Antibody substitutions against a Fusarium RanBP2-type domain

The starting design was an antibody Fv that sat across strands and loops of a RanBP2-type domain-containing protein from the Fusarium solani species complex. All structures and changes in binding described here were predicted, not measured.

Target: MVKQKEIRDDHKKWRCMQMFRTEVRCYRYNDMDIKQCANCKAKRDAGDEAINANLDKIGKLDRVEKDGTEWWEYD

Starting design: VH: EVKLVESGGGLVQPGGSLTLSCATSGFDFRMYNMYWVRQTPEKRLEWVAYIITPPYPTYYSDAVKGRFTISRDNAKNTLFLQMSRLKSEDTAVYYCARGLFADDDYWGQGTSVTVSS VL: DVVMTQTPLSLPVSLGDQASISCRSSQSLVDDNGNTFLHWYLQKPGQSPKLLIYKASDRASGVPDRFSGSGSGTDFTLKISRVEAEDLGVYFCSQDFLPNLITFGGGTKLEIK

Backbone model:
């Protein structure tokens, strides 16, 4: 199984990929300790990207459960 | 300490060209959308252009579209504005800024451009 | 284009007064999620602009709580509960509702009468 709750050690940041306004993705990098994007205020959600310290994409957020539990799929 | 230092301004004749630079330090430049905003002699603020993080979409105000080019060199932590076919209306102080409209919004001190014959 | 109209153009005050500055946009600045794309800057004499309030009502870090922003839709207000000398300068509202269209108000000069 590729999807997990555990945060990989090199997962330092996330990138907001939510649709910001009409038809524009946000693209903002955020530190992992915030769950609301500093740019567009969207909560971290499915399709957002897992990012390492070098700003490489290392995975994506697969889903968020009702209780806020996040499931990540690492590349 | 965050620093944004604009340079490259000066006096230029109409139709001329200039390239502005914004040297940055004290933060991870790669993480930020970067902006040029200008202030006219009448003290009005006008957005000029911005460039987003990868894949680096760019947006230009209608006043400069087709004449100005925004770019960034992440290896050198530097933002650029290439200006061509300059008009008297482009006379302004040009500010470089990071992260406009978010809590970590920060502006440089500006560089002056005068377009006059 | 989104036109931002500030009133008044000049606002003379005594230190300790409450001040109120209005910004009106030619169209709504609220998206489908309820986020508001209206921001306030202060430019002190000889300085570059500094963000005071973003998203209509959120104070930027380091901004005193005597500054408050309010409003929705097209009509917005910045209030200063007790003006101090360091608050003097020109206040600008700004909007970024659309990604290719950022505009600023014409400014309001806050000055001692």
């Amino acid at each position: 199984m590729v999807k997990q709750k555990e945060i990989r050690d090199d997962h330092k940041k996330w990138r907001c990929m939510q649709m910001f306004r009409t038809e524009v993705r946000c693209y903002r990098y955020n530190d992992m300790d915030i769950k609301q994007c500093a740019n567009c205020k969207a909560k971290r959600d499915a399709g957002d990207e897992a990012i390492n310290a070098n700003l490489d994409k290392i995975g994506k957020l697969d889903r968020v459960e009702k209780d806020g539990t996040e499931w990540w799929e690492y590349d | 300490e965050v620093k944004l230092v604009e340079s490259g301004g000066g006096l230029v004749q109409p139709g001329g060209s200039l390239t502005l630079s914004c040297a940055t330090s004290g933060f991870d430049f790669r993480m930020y959308n970067m902006y040029w905003v200008r202030q006219t002699p009448e003290k009005r603020l006008e957005w000029v252009a911005y460039i987003i993080t990868p894949p680096y979409p760019t947006y230009y105000s209608d006043a400069v579209k087709g004449r100005f080019t925004i770019s960034r060199d992440n290896a050198k932590n530097t933002l650029f504005l290439q200006m061509s076919r300059l008009k008297s209306e482009d006379t302004a102080v040009y500010y470089c800024a990071r992260g406009l409209f978010a809590d970590d919004d920060y502006w440089g001190q500006g560089t002056s451009v005068t377009v006059s014959s | 284009d989104v036109v931002m109209t500030q009133t008044p153009l000049s606002l003379p005050v005594s230190l300790g007064d409450q001040a109120s500055i209005s910004c009106r946009s030619s169209q709504s600045l609220v998206d489908d999620n309820g986020n508001t794309f209206l921001h306030w800057y202060l430019q002190k004499p000889g300085q570059s602009p500094k963000l005071l309030i973003y998203k209509a009502s959120d104070r930027a870090s380091g901004v005193p709580d005597r500054f408050s922003g309010s409003g929705s839709g097209t009509d917005f207000t910045l209030k200063i509960s007790r003006v101090e000398a360091e608050d003097l300068g020109v206040y600008f509202c700004s909007q970024d509702f659309l990604p290719n269209l950022i505009t600023f108000g014409g400014g309001t000069k806050l000055e001692i009468k």

Binder residues carry H: or L: for the heavy or light chain and are numbered sequentially along each; target residues have no prefix. The heavy chain covered the strand residues K13, R15 and Y27 to Y29, while the light chain met loop residues F20, R21, V24 and K41. Each round modified the template, the best design so far.

Round 1 combined H:T53->I and H:P54->T in CDR-H2. The threonine had hydrogen-bonded to R15 and the Y27 backbone and packed against Y29; the proline's backbone also bonded to R15. The pair was expected to reduce affinity sharply. No reliable pose emerged, perhaps because isoleucine lacks the hydroxyl and replacing proline loosened the loop.

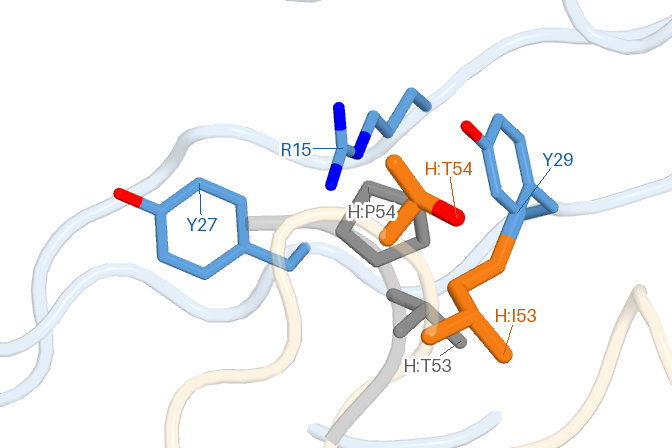
H:T53->I and H:P54->T beside R15, Y27 and Y29, with old side chains gray, new ones orange and target residues blue. These views use one predicted model apiece and draw its polar contacts as dashes; the text goes by what most predictions agree on, which may be fewer bonds.

Round 2 paired H:R30->L with L:F37->G. The arginine had bonded to the A53 and N54 backbone and touched L55, while the phenylalanine lay against F20 and R21. Predicted affinity fell. The pose became uncertain, and either the missing hydrogen bonds or the missing ring could have been responsible.

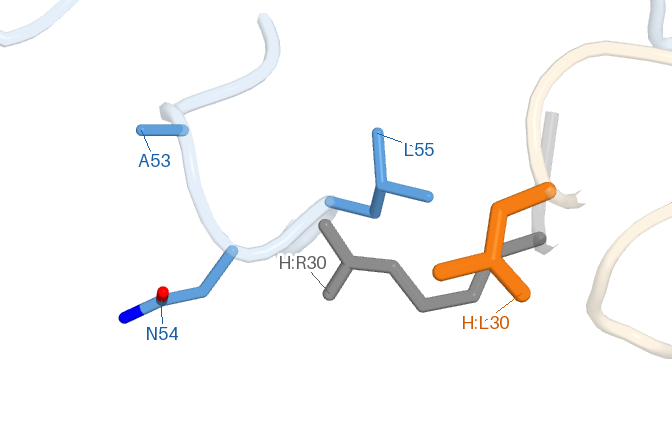
H:R30->L near A53, N54 and L55.

Round 3 tried H:R30->L with L:F97->W, at a CDR-L3 position that grazed R21. This too was expected to reduce affinity. Again the complex could not be placed reliably. Suspicion fell on the shared leucine, which cannot make arginine's side-chain hydrogen bonds, though it was never tested alone.

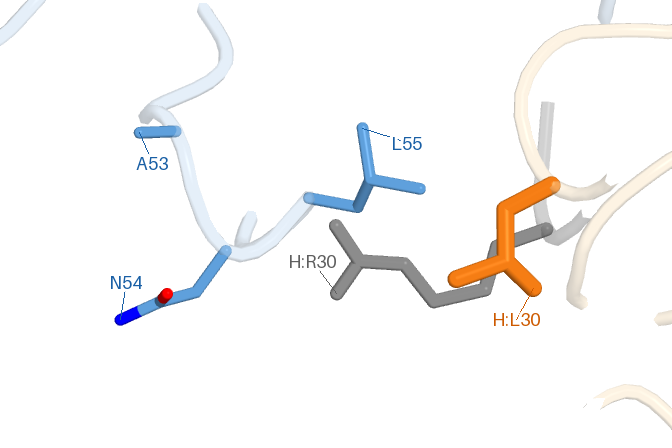
H:R30->L with A53, N54 and L55.

Round 4 made H:Y59->N, where tyrosine brushed V24, and L:F37->W, at the ring against F20 and R21. Affinity was expected to stay about the same. Tryptophan kept both contacts, suggesting room for a larger aromatic. The asparagine found no lasting partner, and L:P99 left V24.

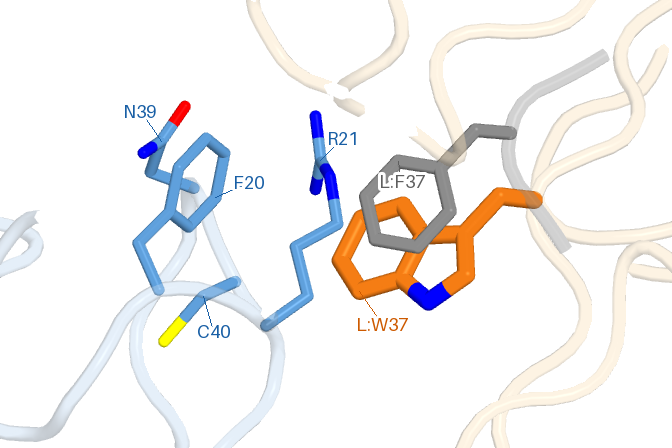
L:F37->W among F20, R21, N39 and C40.

Round 5 introduced L:F97->I at the position grazing R21. The substitution was expected to enhance affinity and entered the template. Isoleucine touched R21 just as lightly, and H:P55 lost its packing on Y27, so the contacts did not explain the gain.

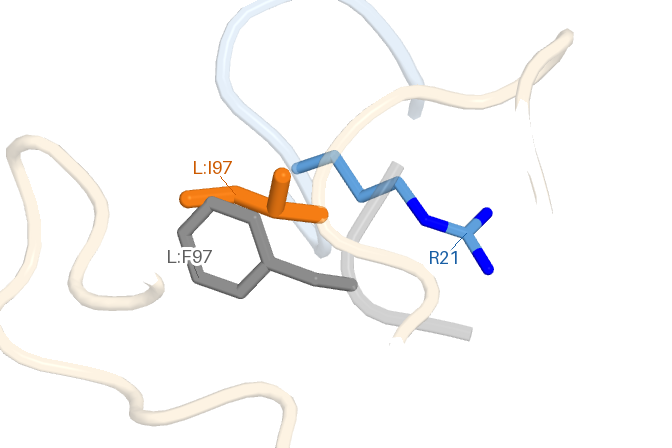
L:F97->I next to R21.

Round 6 tested H:M31->I in CDR-H1. In this template, methionine packed against K13, Y29, N30 and L55, with a backbone hydrogen bond to R28. The change was expected to reduce affinity. Isoleucine retained only Y29 and L55, probably because a shorter, branched side chain could not span the patch.

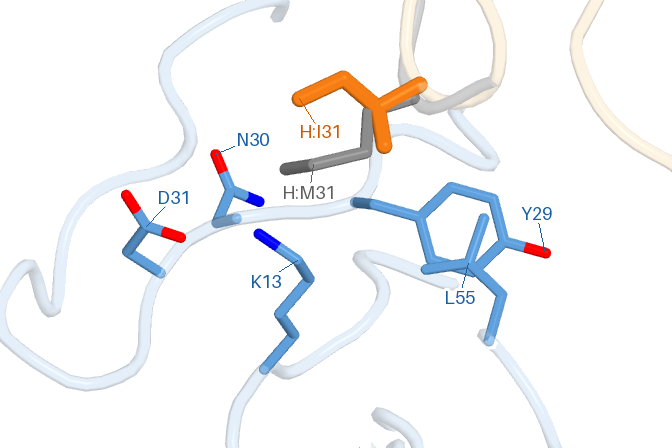
H:M31->I amid K13, Y29, N30, D31 and L55.

Round 7 made H:I52->V, trimming a CDR-H2 side chain that rested on Y27. Predicted affinity hardly moved. Valine made no consistent contact, implying that this bit of packing contributed little, and the template kept isoleucine.

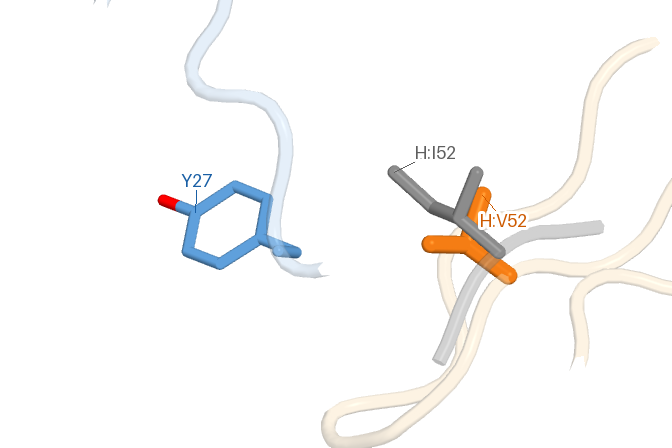
H:I52->V beside Y27.

In round 8, H:D104->G replaced the CDR-H3 aspartate that formed a salt bridge with R28. A reduction in affinity was expected. Glycine offered the target no steady contact, and H:M31 slipped off N30. Leaving R28 without its counter-charge was the likely cost.

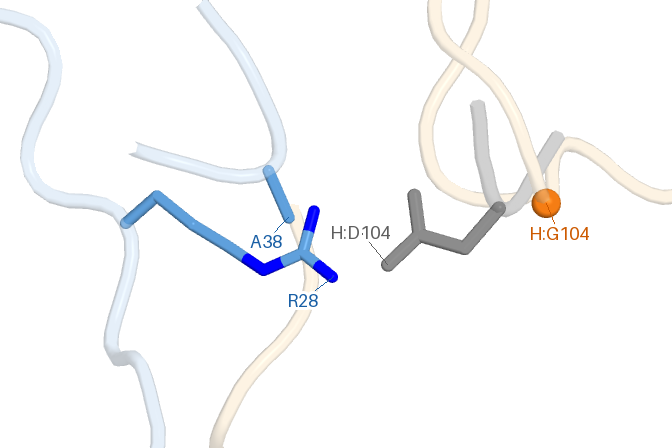
H:D104->G near R28 and A38.

Round 9 applied H:T53->R to the threonine linking R15, Y27 and Y29. It was expected to reduce affinity greatly. No dependable pose remained. Since the variant containing isoleucine had also suffered, the site seemed to need a small hydrogen-bonding side chain; arginine would also bring positive charge beside R15.

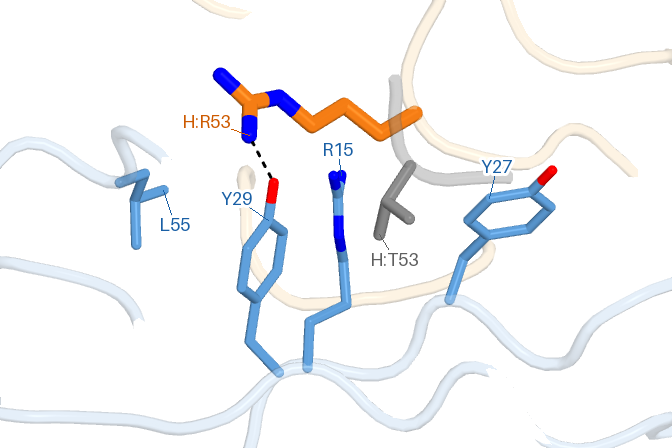
H:T53->R among R15, Y27, Y29 and L55.

Round 10 combined L:F37->Y, at the ring on F20 and R21, with L:L98->R, where leucine only skimmed R21. Together they were expected to enhance affinity, and both were carried forward. Tyrosine packed on R21 and hydrogen-bonded to its backbone, while arginine bonded to and packed against T22. H:Y35 gained packing on R21 and L:P99 on E23, although H:M31 left L55 and L:D96 lost its backbone bond to R21. The new polar groups plausibly gripped this loop better, but their contributions could not be separated.

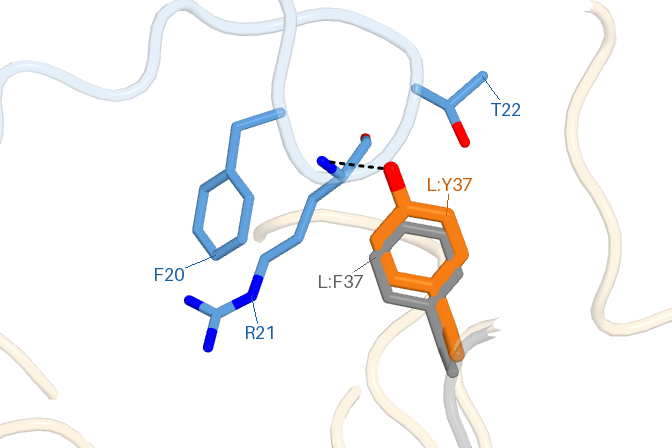
L:F37->Y beside F20, R21 and T22.

Round 11 tried L:R98->P at the arginine holding T22. A large drop in affinity was predicted. The pose shifted and proline settled against F20. H:Y35 lost R21 and H:Y32 its hydrogen bond to R28, which fresh contacts with N39, Y27 and L55 apparently could not offset. Proline cannot donate hydrogen bonds and may have reshaped CDR-L3.

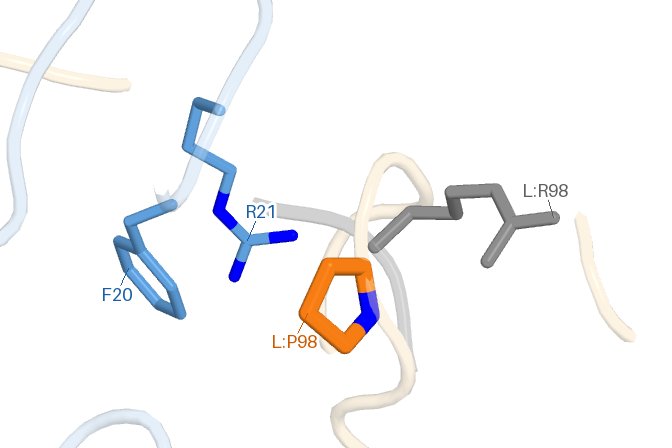
L:R98->P near F20 and R21, with the old binder laid onto the new pose.

Round 12 joined H:Y59->V, at the fringe by V24, to H:D104->M, at the salt bridge with R28. The pair was expected to reduce affinity severely. The pose was unresolved. Because H:Y59 had been replaced before without evident harm, losing the acid was the likelier cause, though valine may have contributed.

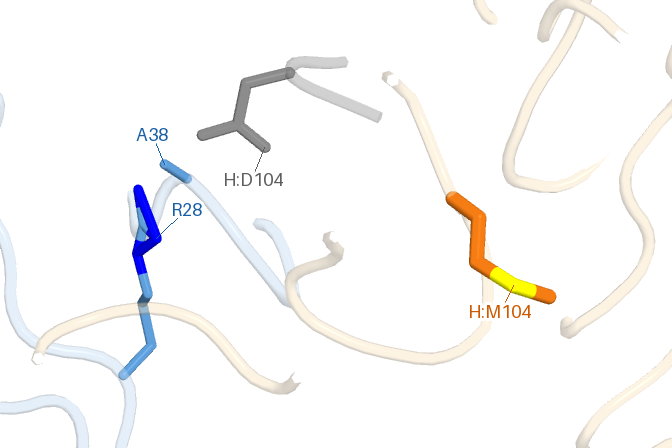
H:D104->M near R28 and A38, with the variant laid onto the earlier design's pose.

Round 13 made L:D31->G in CDR-L1, where aspartate lightly touched T22. Expected affinity declined. Glycine grazed R21 and T22, and a few contacts formed elsewhere, but H:Y35 let go of R21 and L:R98 lost its bond to T22. The aspartate may have supported that arrangement indirectly.

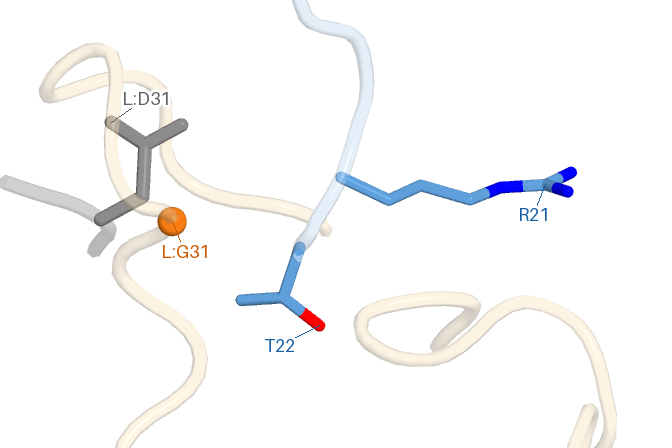
L:D31->G by R21 and T22.

Round 14 brought together L:I97->V and L:R98->N. Both old residues hydrogen-bonded to T22, isoleucine through its backbone, and arginine also packed there. The substitutions were expected to reduce affinity substantially. Valine merely brushed R21, asparagine had no stable partner, and H:Y35 and H:Y50 lost their bonds to R21. The shorter side chains seemed unable to hold the loop, though neither could be blamed alone.

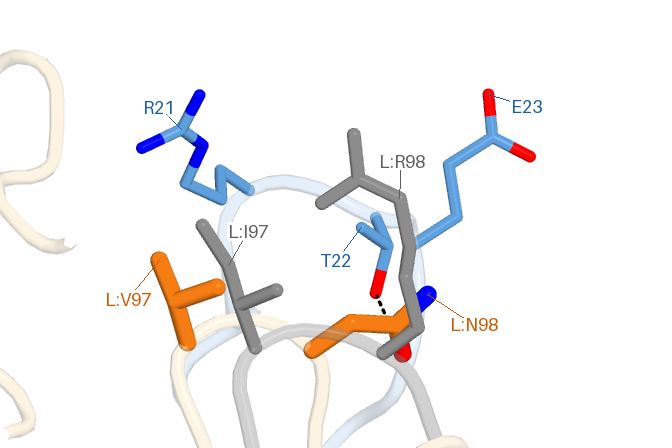
L:I97->V and L:R98->N near R21, T22 and E23.

Round 15 tested H:Y32->K and H:Y50->R. The first tyrosine hydrogen-bonded to and packed on R28; the second bonded to R21. Predicted affinity dropped steeply. No credible pose was found, consistent with placing positive charges against two target arginines while removing their tyrosine partners.

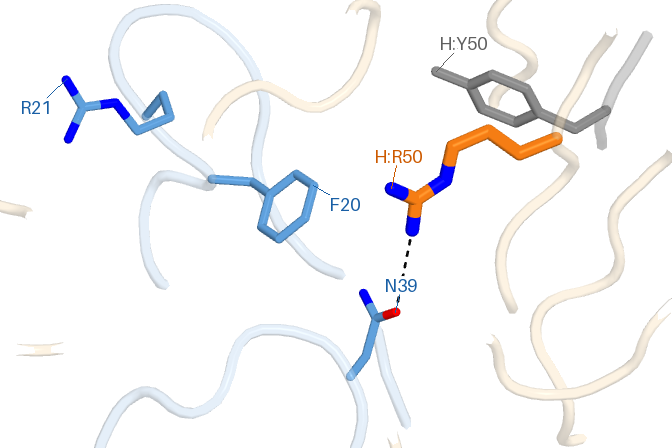
H:Y50->R near F20, R21 and N39.

In round 16, H:Y35->F took the hydroxyl from a tyrosine that hydrogen-bonded to and packed on R21. This was expected to reduce affinity markedly. Phenylalanine kept no steady contact, and L:I97 and L:R98 both released T22. That hydroxyl probably positioned R21 and, through it, the surrounding loop.

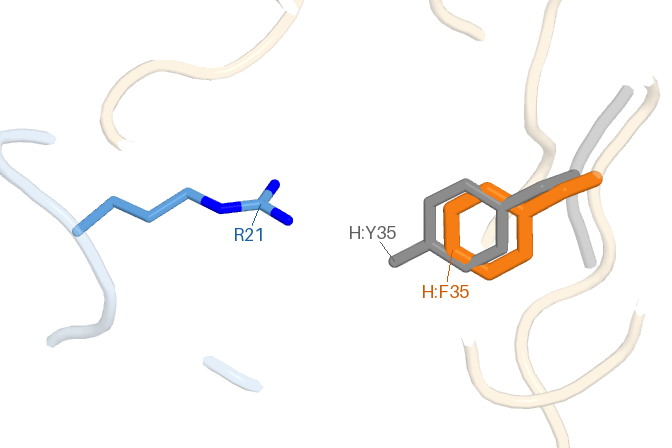
H:Y35->F beside R21.

Round 17 paired H:I52->V, at the contact with Y27, with H:G99->N in CDR-H3, where glycine had no regular partner. The combination was expected to enhance affinity and became the template. Valine packed on Y27, joined by H:P55 and H:P57, and asparagine lightly touched R28, A38 and N39. H:M31 regained L55, while L:R98 lost its hydrogen bond to T22. Valine's earlier neutrality hinted that asparagine mattered, but that test used a different template.

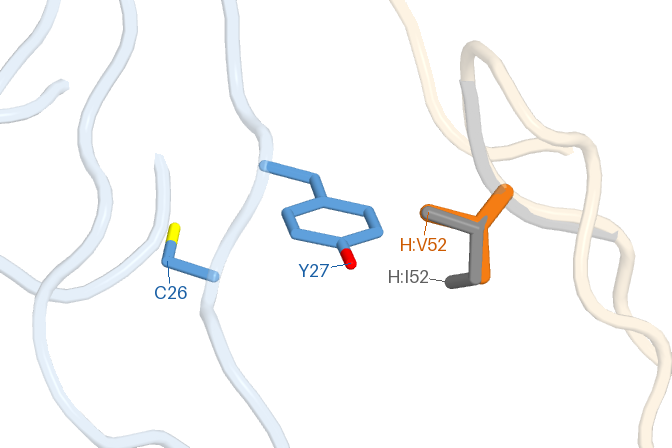
H:I52->V beside C26 and Y27.

The best design overall carried H:I52->V, H:G99->N, L:F37->Y, L:F97->I and L:L98->R. It was expected to have much higher affinity than the start, and its interface was modelled with confidence.

Final design: VH: EVKLVESGGGLVQPGGSLTLSCATSGFDFRMYNMYWVRQTPEKRLEWVAYIVTPPYPTYYSDAVKGRFTISRDNAKNTLFLQMSRLKSEDTAVYYCARNLFADDDYWGQGTSVTVSS VL: DVVMTQTPLSLPVSLGDQASISCRSSQSLVDDNGNTYLHWYLQKPGQSPKLLIYKASDRASGVPDRFSGSGSGTDFTLKISRVEAEDLGVYFCSQDIRPNLITFGGGTKLEIK

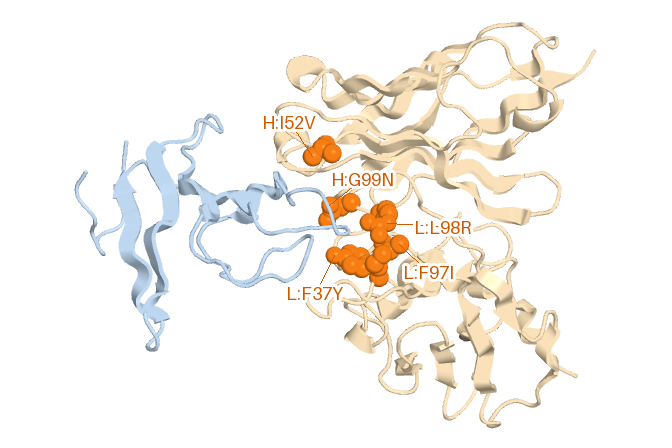
The final complex, with the target pale blue, the binder pale orange and side chains that differ from the start as orange spheres.

The predictions favored a binder that gave the target's arginines hydroxyl and acidic partners. R21 was enclosed by tyrosines at H:35, H:50 and L:37 and the acid L:D96, with the H:Y35 hydroxyl especially important. R28 suited the acid H:D104 and the ring of H:Y32, and R15 the small, polar H:T53 alongside H:P54. Beside T22, the preferred combination was isoleucine at L:97 and a long arginine at L:98, with aspartate retained at L:31.

Around these polar anchors, the models favored flexible methionine at H:31 across K13, Y29 and L55, and compact nonpolar side chains against Y27. Arginine at H:30 was best retained, and L:D58 paired with K41 in both the starting and final designs. The changes to avoid were removing the acids or hydroxyls, adding positive charge beside R15 or at the tyrosines holding R21 and R28, and putting proline at L:98.